Biochemist: The target is a BACON domain-containing protein from a Cyclobacteriaceae bacterium, and the sequence may be only one domain of it. The binder is a minibinder of 63 residues.
Target: MKIHFFSETRFTRIVLTYMLIALASTFSRCSSGDEPTANKPRKVRYEITGNFSGTFTVVYTALTGGSRVENNVPIGWSMEMDYPASTLSISIGAQASTLGSPGQTAVIRIYVNEKQVKSSQGIAGSLGEIVIPTIAYSF
Starting design: EPPHDIFIFVAYRDENGKLIPIPPIGNAPVIDPEDYSYLERKEESKIIDGIEYIFVFYIYKRN

Backbone model:
Amino acid sequence: MKIHFFSETRFTRIVLTYMLIALASTFSRCSSGDEPTANKPRKVRYEITGNFSGTFTVVYTALTGGSRVENNVPIGWSMEMDYPASTLSISIGAQASTLGSPGQTAVIRIYVNEKQVKSSQGIAGSLGEIVIPTIAYSF
Amino acid sequence: EPPHDIFIFVAYRDENGKLIPIPPIGNAPVIDPEDYSYLERKEESKIIDGIEYIFVFYIYKRN
């Protein structure tokens, strides 16, 4: 089945742009000028839950400000990080490293200081692929 | 902010016909579920230098 949502030229540009953006490091976003509270702990926990039977590639904000990529991450994965005050925002997203079954689901959650602040759900498509759209949080 | 964003999953078929996901190199666009609604999934394949690539587009509309 051929996609007709975009023309051939637009499709080529979107694919090329996505591949070029995938080579870029982190989206940096300026806050509204507010200073983060430097003395507050910034304990962040990421977790992936659900019934997806494959594995994930997970991309999340590194402590150094760039991106970390972890491949072949299973359901039940979690990670706890203490971000420095210089980190103004964080993000996390995931997609299949190995395929599951159509209709399976997974949820990524961001906890900041043990409070859930964001979540994102993916539902596996007809190839058994899954995408969990990237979510972000600004401190 | 754009009226919609696209998340792209990419895979290729190996010499045995098995579908192999291509891992992302960096961050994808932020698609916060509070600000975006899922619209549709589109799938397309293309042969590049003799290798079949499968592109799956997840299209979201800003609320």
What does the site look like?

Structural biologist: It is mostly strand surface edged by loops, and it mixes apolar and charged patches. On the target, Val131, Pro133 and Ile135 offer apolar surface, Gln95 is polar, and Glu129 and Lys118 carry opposite charges. In the starting model, the binder's Phe7 and Phe9 lie against Val131, its Arg41 forms a salt bridge with Glu129, and its Asp32 forms one with Lys118. The structures here are models, and every gain, loss or neutral result is a computed estimate, not a measurement.

Biochemist: The first step is Val10→Met plus Arg41→His. Val10 is on the binder's first strand and Arg41 on its third. What happens?

Structural biologist: The pair is predicted to be harmful. In the parent, Arg41 lies against the target's Gly125, hydrogen-bonds to Ser126 and pairs with Glu129. His41 keeps none of that, and Met10 loses Val10's light touch on Tyr18. Histidine is shorter and usually carries little positive charge, so it probably answers Glu129 poorly, though the mutations aren't separated. The starting design remains the parent.

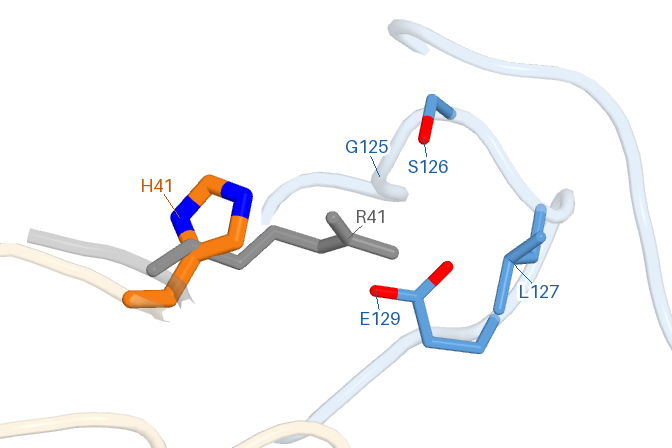
Close-up of Arg41→His, with the old side chain in gray, the new one in orange, and the target's Gly125, Ser126, Leu127 and Glu129 in blue. In every panel, a dashed line is a polar contact in that particular model; the text goes by what most predictions agree on, which may be fewer bonds.

Biochemist: Next come Pro23→Ala, Glu44→Asp and Phe55→Glu. Pro23 is in a loop, Glu44 on strand three and Phe55 on strand four.

Structural biologist: Together they score far below the parent in the predictions, and the model no longer settles on a way of binding. In the parent, Phe55 sits against the target's Phe11 and Val15, Glu44 also meets Phe11, and Pro23 lightly touches Thr57, Asn71 and Gln95. A charged Glu55 probably suits that apolar pocket badly, but the other two changes could contribute. The parent stays as it was.

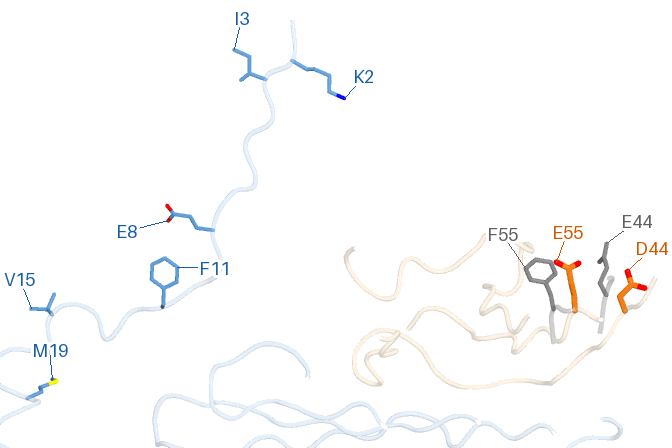
Close-up of Phe55→Glu and Glu44→Asp, with the target's Lys2, Ile3, Glu8, Phe11, Val15 and Met19.

Biochemist: Now Phe7→Val on the first strand, plus Ile25→Phe in a loop.

Structural biologist: This pair is predicted to be beneficial, and both mutations carry into the new parent. Val7 still covers the target's Val131 but gives up Pro133. Phe25 now lies against the target's Ile21 and Ala22, where Ile25 only brushed Ala22. The backbone hydrogen bond to Gln95 passes from the binder's Ile22 to its Ile8. The larger apolar surface of Phe25 may help, but the gain belongs to the pair.

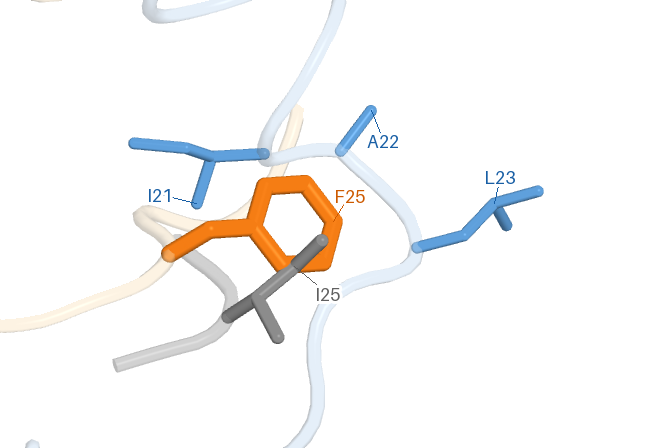
Close-up of Ile25→Phe, with the target's Ile21, Ala22 and Leu23.

Biochemist: On that parent, the step is Asp5→Lys on strand one, Ala28→Gln in a loop and Tyr38→Phe on strand three.

Structural biologist: The set is expected to help, and all three mutations are carried forward. The contacts explain little of it. Positions 5 and 38 have no lasting contact with the target before or after. Gln28 lightly reaches Gln95 as well as Thr134, while Ala28 reached only Thr134. Elsewhere, the binder's Pro33 now meets the target's Ile135. Nothing here shows which mutation matters.

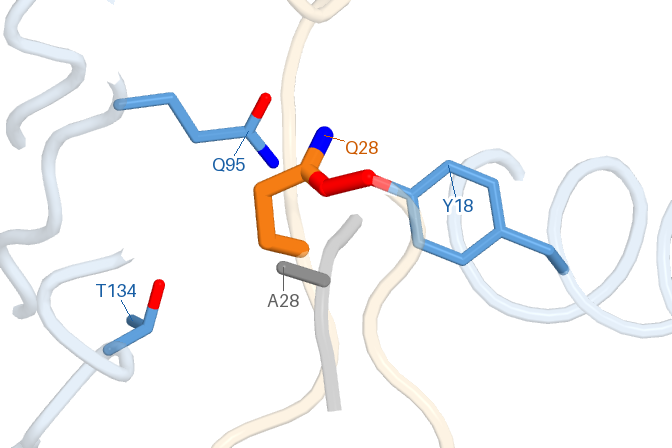
Close-up of Ala28→Gln, with the target's Tyr18, Gln95 and Thr134.

Biochemist: Then Pro21→Ala on strand two, with Phe57→Trp on strand four.

Structural biologist: Both are predicted to be tolerated together, with no real change in ranking, so the parent stays. Pro21 rests on the target's Ser97 and Leu99; the smaller Ala21 keeps Ser97 and loses Leu99. Position 57 makes no stable target contact with either aromatic side chain. The lost Leu99 contact seems to matter little in this pairing.

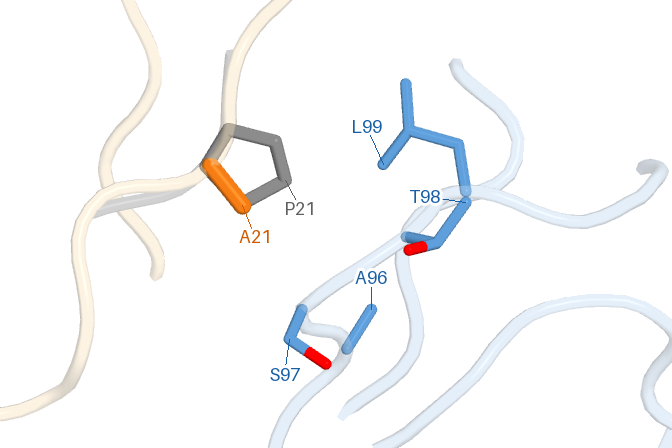
Close-up of Pro21→Ala, with the target's Ala96, Ser97, Thr98 and Leu99.

Biochemist: What about Phe9→Leu on strand one, plus Gly26→Leu and Pro33→Glu in loops?

Structural biologist: They are predicted to be neutral overall, and none is kept. Leu9 stays against the target's Glu129 and also meets Gln95 and Val131. Leu26 finds Val59, which Gly26 did not. Glu33, however, gives up Ile135 and only skims Ser119. New apolar contacts may be offsetting the lost one.

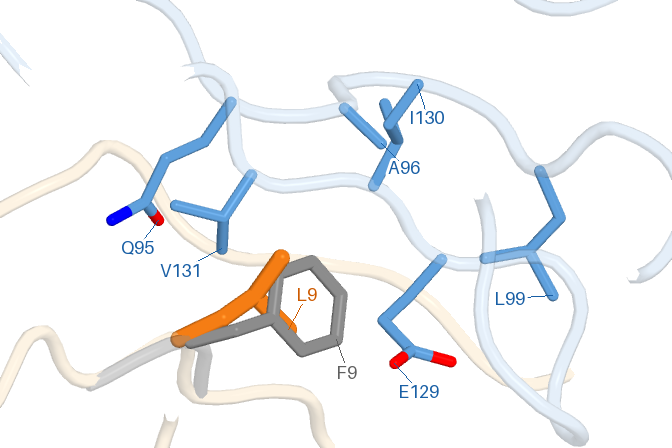
Close-up of Phe9→Leu, with the target's Gln95, Ala96, Leu99, Glu129, Ile130 and Val131.

Biochemist: Position 9 comes up again: Phe9→His, with Gln28→Thr in the loop and Tyr58→Val on strand four.

Structural biologist: This set is predicted to be strongly damaging, and the modelled complex loses any dependable arrangement. In the parent, Tyr58 hydrogen-bonds to the target's Glu129 and covers Val131, while Phe9 also lies by Glu129. Valine cannot make Tyr58's side-chain hydrogen bond, which may be part of the problem. The three mutations can't be ranked, and the parent is unchanged.

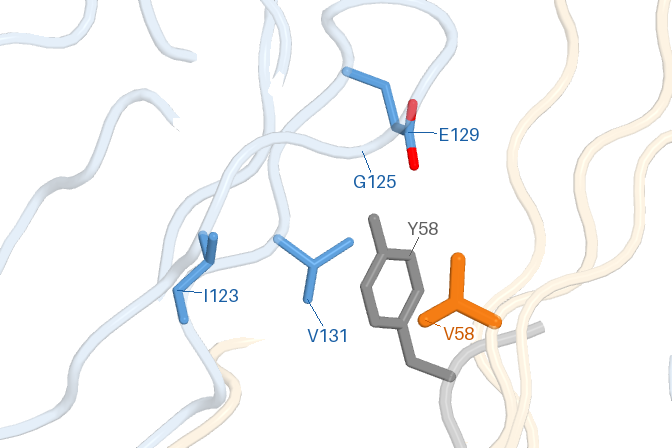
Close-up of Tyr58→Val, laid onto the earlier design's pose, with the target's Ile123, Gly125, Glu129 and Val131.

Biochemist: Consider Lys5→Val on strand one, Gly26→Asp in the loop and Glu44→Tyr on strand three.

Structural biologist: The predictions place this set level with the parent, which stays. Asp26 gains contact with the target's Ser67, including a hydrogen bond from the binder's backbone, and Phe9 picks up Gln95. Positions 5 and 44 have no firm target contact in either version. The added contacts bring no visible benefit, and the model doesn't show why.

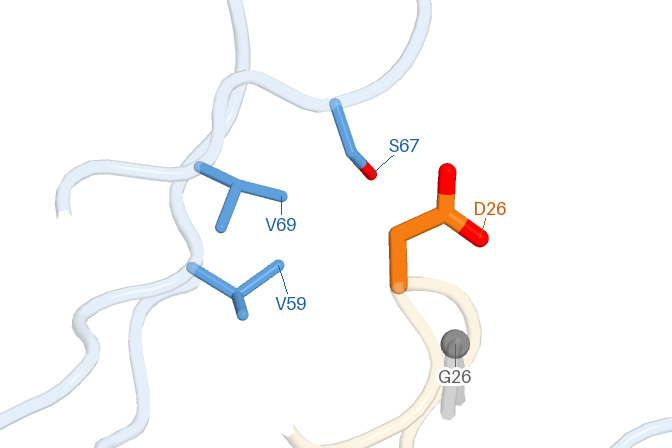
Close-up of Gly26→Asp, with the target's Val59, Ser67 and Val69.

Biochemist: Next are Ile8→Arg on strand one and Lys46→Arg on strand three.

Structural biologist: The pair is predicted to be severely deleterious, with no reliable binding arrangement left. Ile8 gives a backbone hydrogen bond to the target's Gln95 in the parent, whereas Lys46 has no settled contact. Lys46→Arg also keeps the positive charge, so suspicion falls on the long, charged Arg8, though this step alone can't prove it. The parent holds.

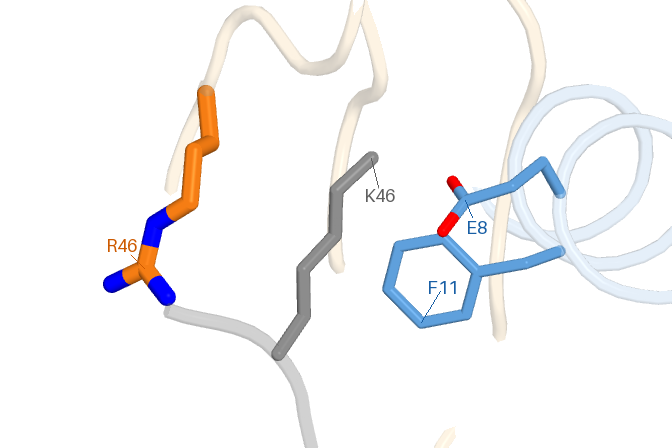
Close-up of Lys46→Arg, laid onto the earlier design's pose, with the target's Glu8 and Phe11.

Biochemist: And Pro29→Met in the loop, with Phe57→Leu on strand four?

Structural biologist: Predicted to be harmless, but no improvement, so neither is adopted. Met29 lies against the target's Ile21, whereas Pro29 lightly touched Thr134. Leu57 just reaches Ile14. Swapping one small contact for another apolar one may simply balance out.

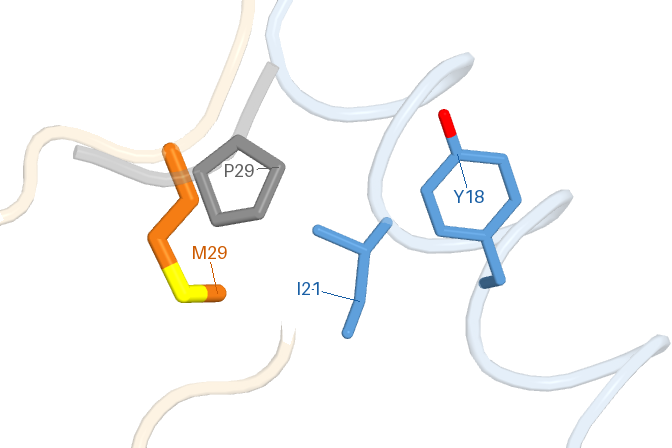
Close-up of Pro29→Met, with the target's Tyr18 and Ile21.

Biochemist: Here is a gentler change at position 8: Ile8→Val, joined by Asn27→Asp and Pro29→Asn in the loop.

Structural biologist: The trio scores about even with the parent in the predictions and isn't carried forward. Val8 keeps the backbone hydrogen bond to the target's Gln95. Asp27 loses Asn27's hydrogen bond to Ser67 and only grazes Thr26 and Ser67, while Asn29 gains one to Ser25. The binder also shifts on the target, so single contacts need cautious reading. Valine, like isoleucine, is apolar, which may be why position 8 accepts it.

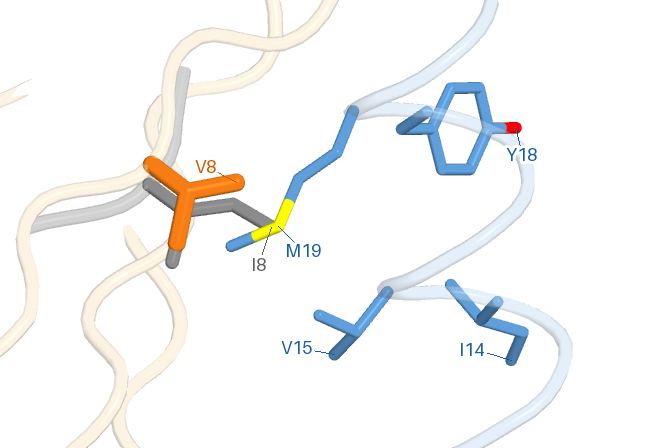
Close-up of Ile8→Val, with the target's Ile14, Val15, Tyr18 and Met19.

Biochemist: Now Gly26→Ile in the loop, Glu43→Gln on strand three and Val56→His on strand four.

Structural biologist: These are predicted to be tolerated, and the parent stays. His56 keeps Glu129, adds a hydrogen bond to it and also meets the target's Leu127. Gln43 gives up Glu43's contact with Leu127 for light touches on Phe6 and Ser126. Ile26 skims Val59, Ser67 and Val69. The polar gain at position 56 may be offset by the weaker contact at 43.

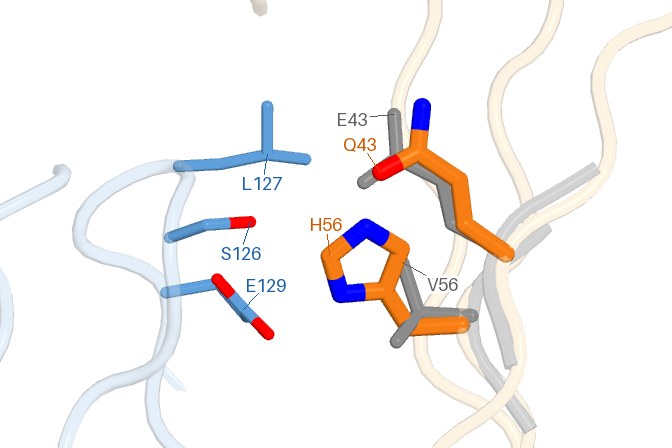
Close-up of Val56→His and Glu43→Gln, with the target's Ser126, Leu127 and Glu129.

Biochemist: Arg41 returns as Arg41→Glu, alongside Pro24→Val in a loop and Tyr58→Leu on strand four.

Structural biologist: The combination is expected to hurt, and the parent is kept. Glu41 puts a negative charge close to the target's Glu129, replacing a salt bridge with probable repulsion. Leu58 still covers Val131 but loses the hydrogen bond to Glu129. Val24 gives up its side-chain contacts with Thr57 and Gln95, keeping only a backbone hydrogen bond to Gln95. The pose moves too, so the blame can't be divided.

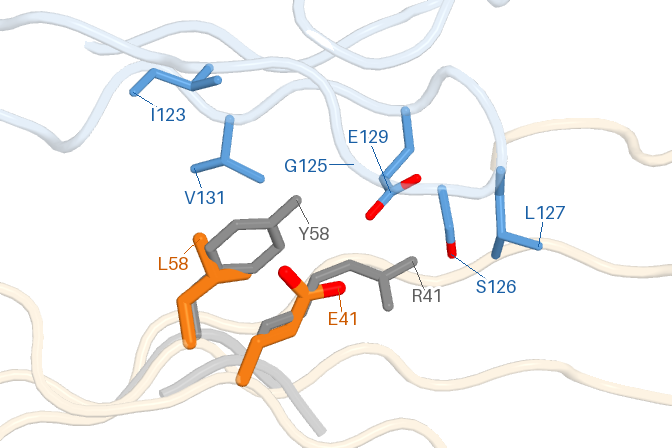
Close-up of Arg41→Glu and Tyr58→Leu, with the target's Ile123, Gly125, Ser126, Leu127, Glu129 and Val131.

Biochemist: Lys46→Arg reappears, this time with Glu43→Asn, both on strand three.

Structural biologist: The pair is predicted to be neutral and isn't adopted. Asn43 touches the target's Leu127 only lightly, and Arg46 has no lasting contact. This helps with the earlier failure: on the same parent, Lys46→Arg does no evident harm here, so Ile8→Arg becomes the likelier cause there.

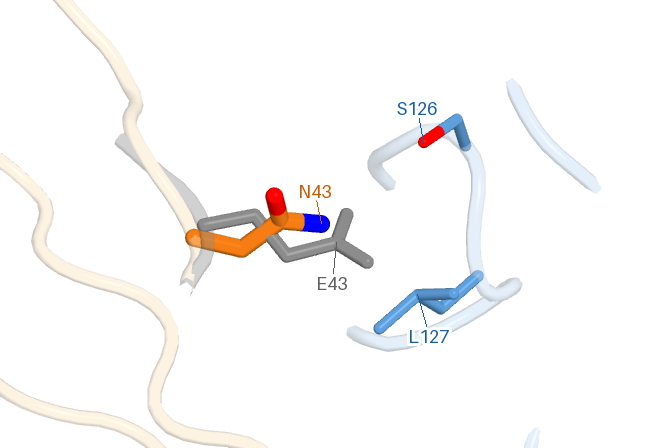
Close-up of Glu43→Asn, with the target's Ser126 and Leu127.

Biochemist: What of Gln28→Trp in the loop and Glu44→Phe on strand three?

Structural biologist: They come out roughly equal to the parent in the predictions, so it remains. Trp28 spreads over the target's Thr57, Val59, Gly93, Ala94 and Gln95. Yet Pro24 loses Gln95, and Asp32 loses its salt bridge with Lys118. The large aromatic's gains are probably cancelled by those losses. Phe44 makes no settled contact.

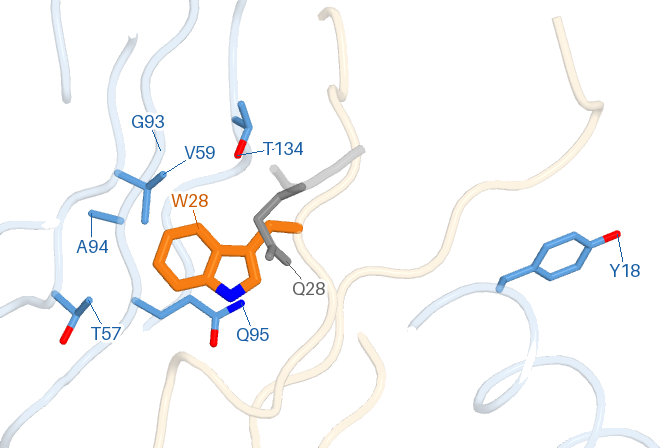
Close-up of Gln28→Trp, with the target's Tyr18, Thr57, Val59, Gly93, Ala94, Gln95 and Thr134.

Biochemist: And Asp32→Lys in a loop, with Phe57→Val and Tyr60→Asn on strand four?

Structural biologist: This set is predicted to be highly damaging, with no trustworthy complex, and the parent stands. Lys32 would set a positive charge where Asp32 paired with the target's Lys118, so repulsion is a likely contributor. Tyr60 also covers Pro133 in the parent, and Asn60 offers less apolar surface. Phe57 had no firm contact to lose.

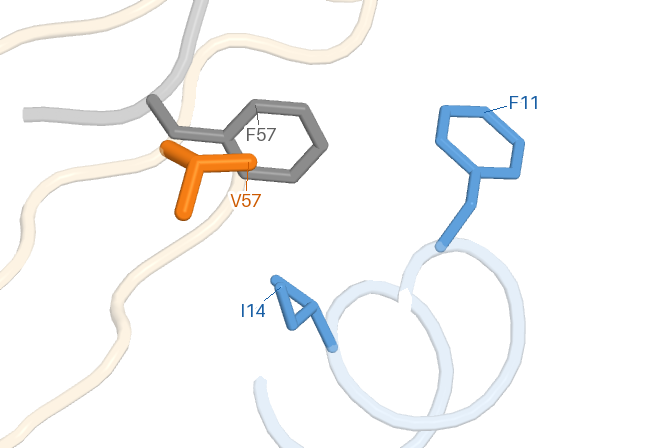
Close-up of Phe57→Val, laid onto the earlier design's pose, with the target's Phe11 and Ile14.

Biochemist: Which design ends up on top?

Structural biologist: The parent carrying Asp5→Lys, Phe7→Val, Ile25→Phe, Ala28→Gln and Tyr38→Phe. It is predicted to be far better than the starting design, with a confidently modelled interface.
Best design: EPPHKIVIFVAYRDENGKLIPIPPFGNQPVIDPEDYSFLERKEESKIIDGIEYIFVFYIYKRN

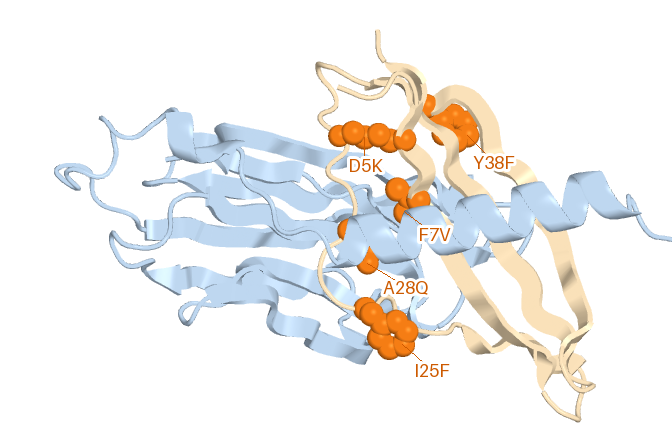
The whole final complex, with the target in pale blue, the binder in pale orange, and the side chains that differ from the start as orange spheres.

Biochemist: So what does this target want from a binder?

Structural biologist: The predictions favor charges that answer its own: Arg41 facing Glu129 and Asp32 facing Lys118. Both replacements at 41 fall in harmful sets, as does the charge reversal at 32, though always with company. They also favor keeping Tyr58, which combines a hydrogen bond to Glu129 with cover for Val131.

Position 8 should stay apolar: valine is tolerated, while arginine is the likely culprit in a severe loss. At position 9, leucine is acceptable, but histidine appears only in a damaging set. Valine at 7 still covers Val131. Leu19, Val30 and Ile31 add apolar contacts to the target's Leu99, Leu127, Pro133, Ile135 and Ala136, but they are never varied, so their importance is inferred.

Positions 26, 29 and 43 accept every change tried, so they look like places to explore. What to avoid is like charge beside Glu129 or Lys118, and charge forced into apolar contacts. A new contact is not a gain in itself: Trp28 makes many and still brings no predicted improvement.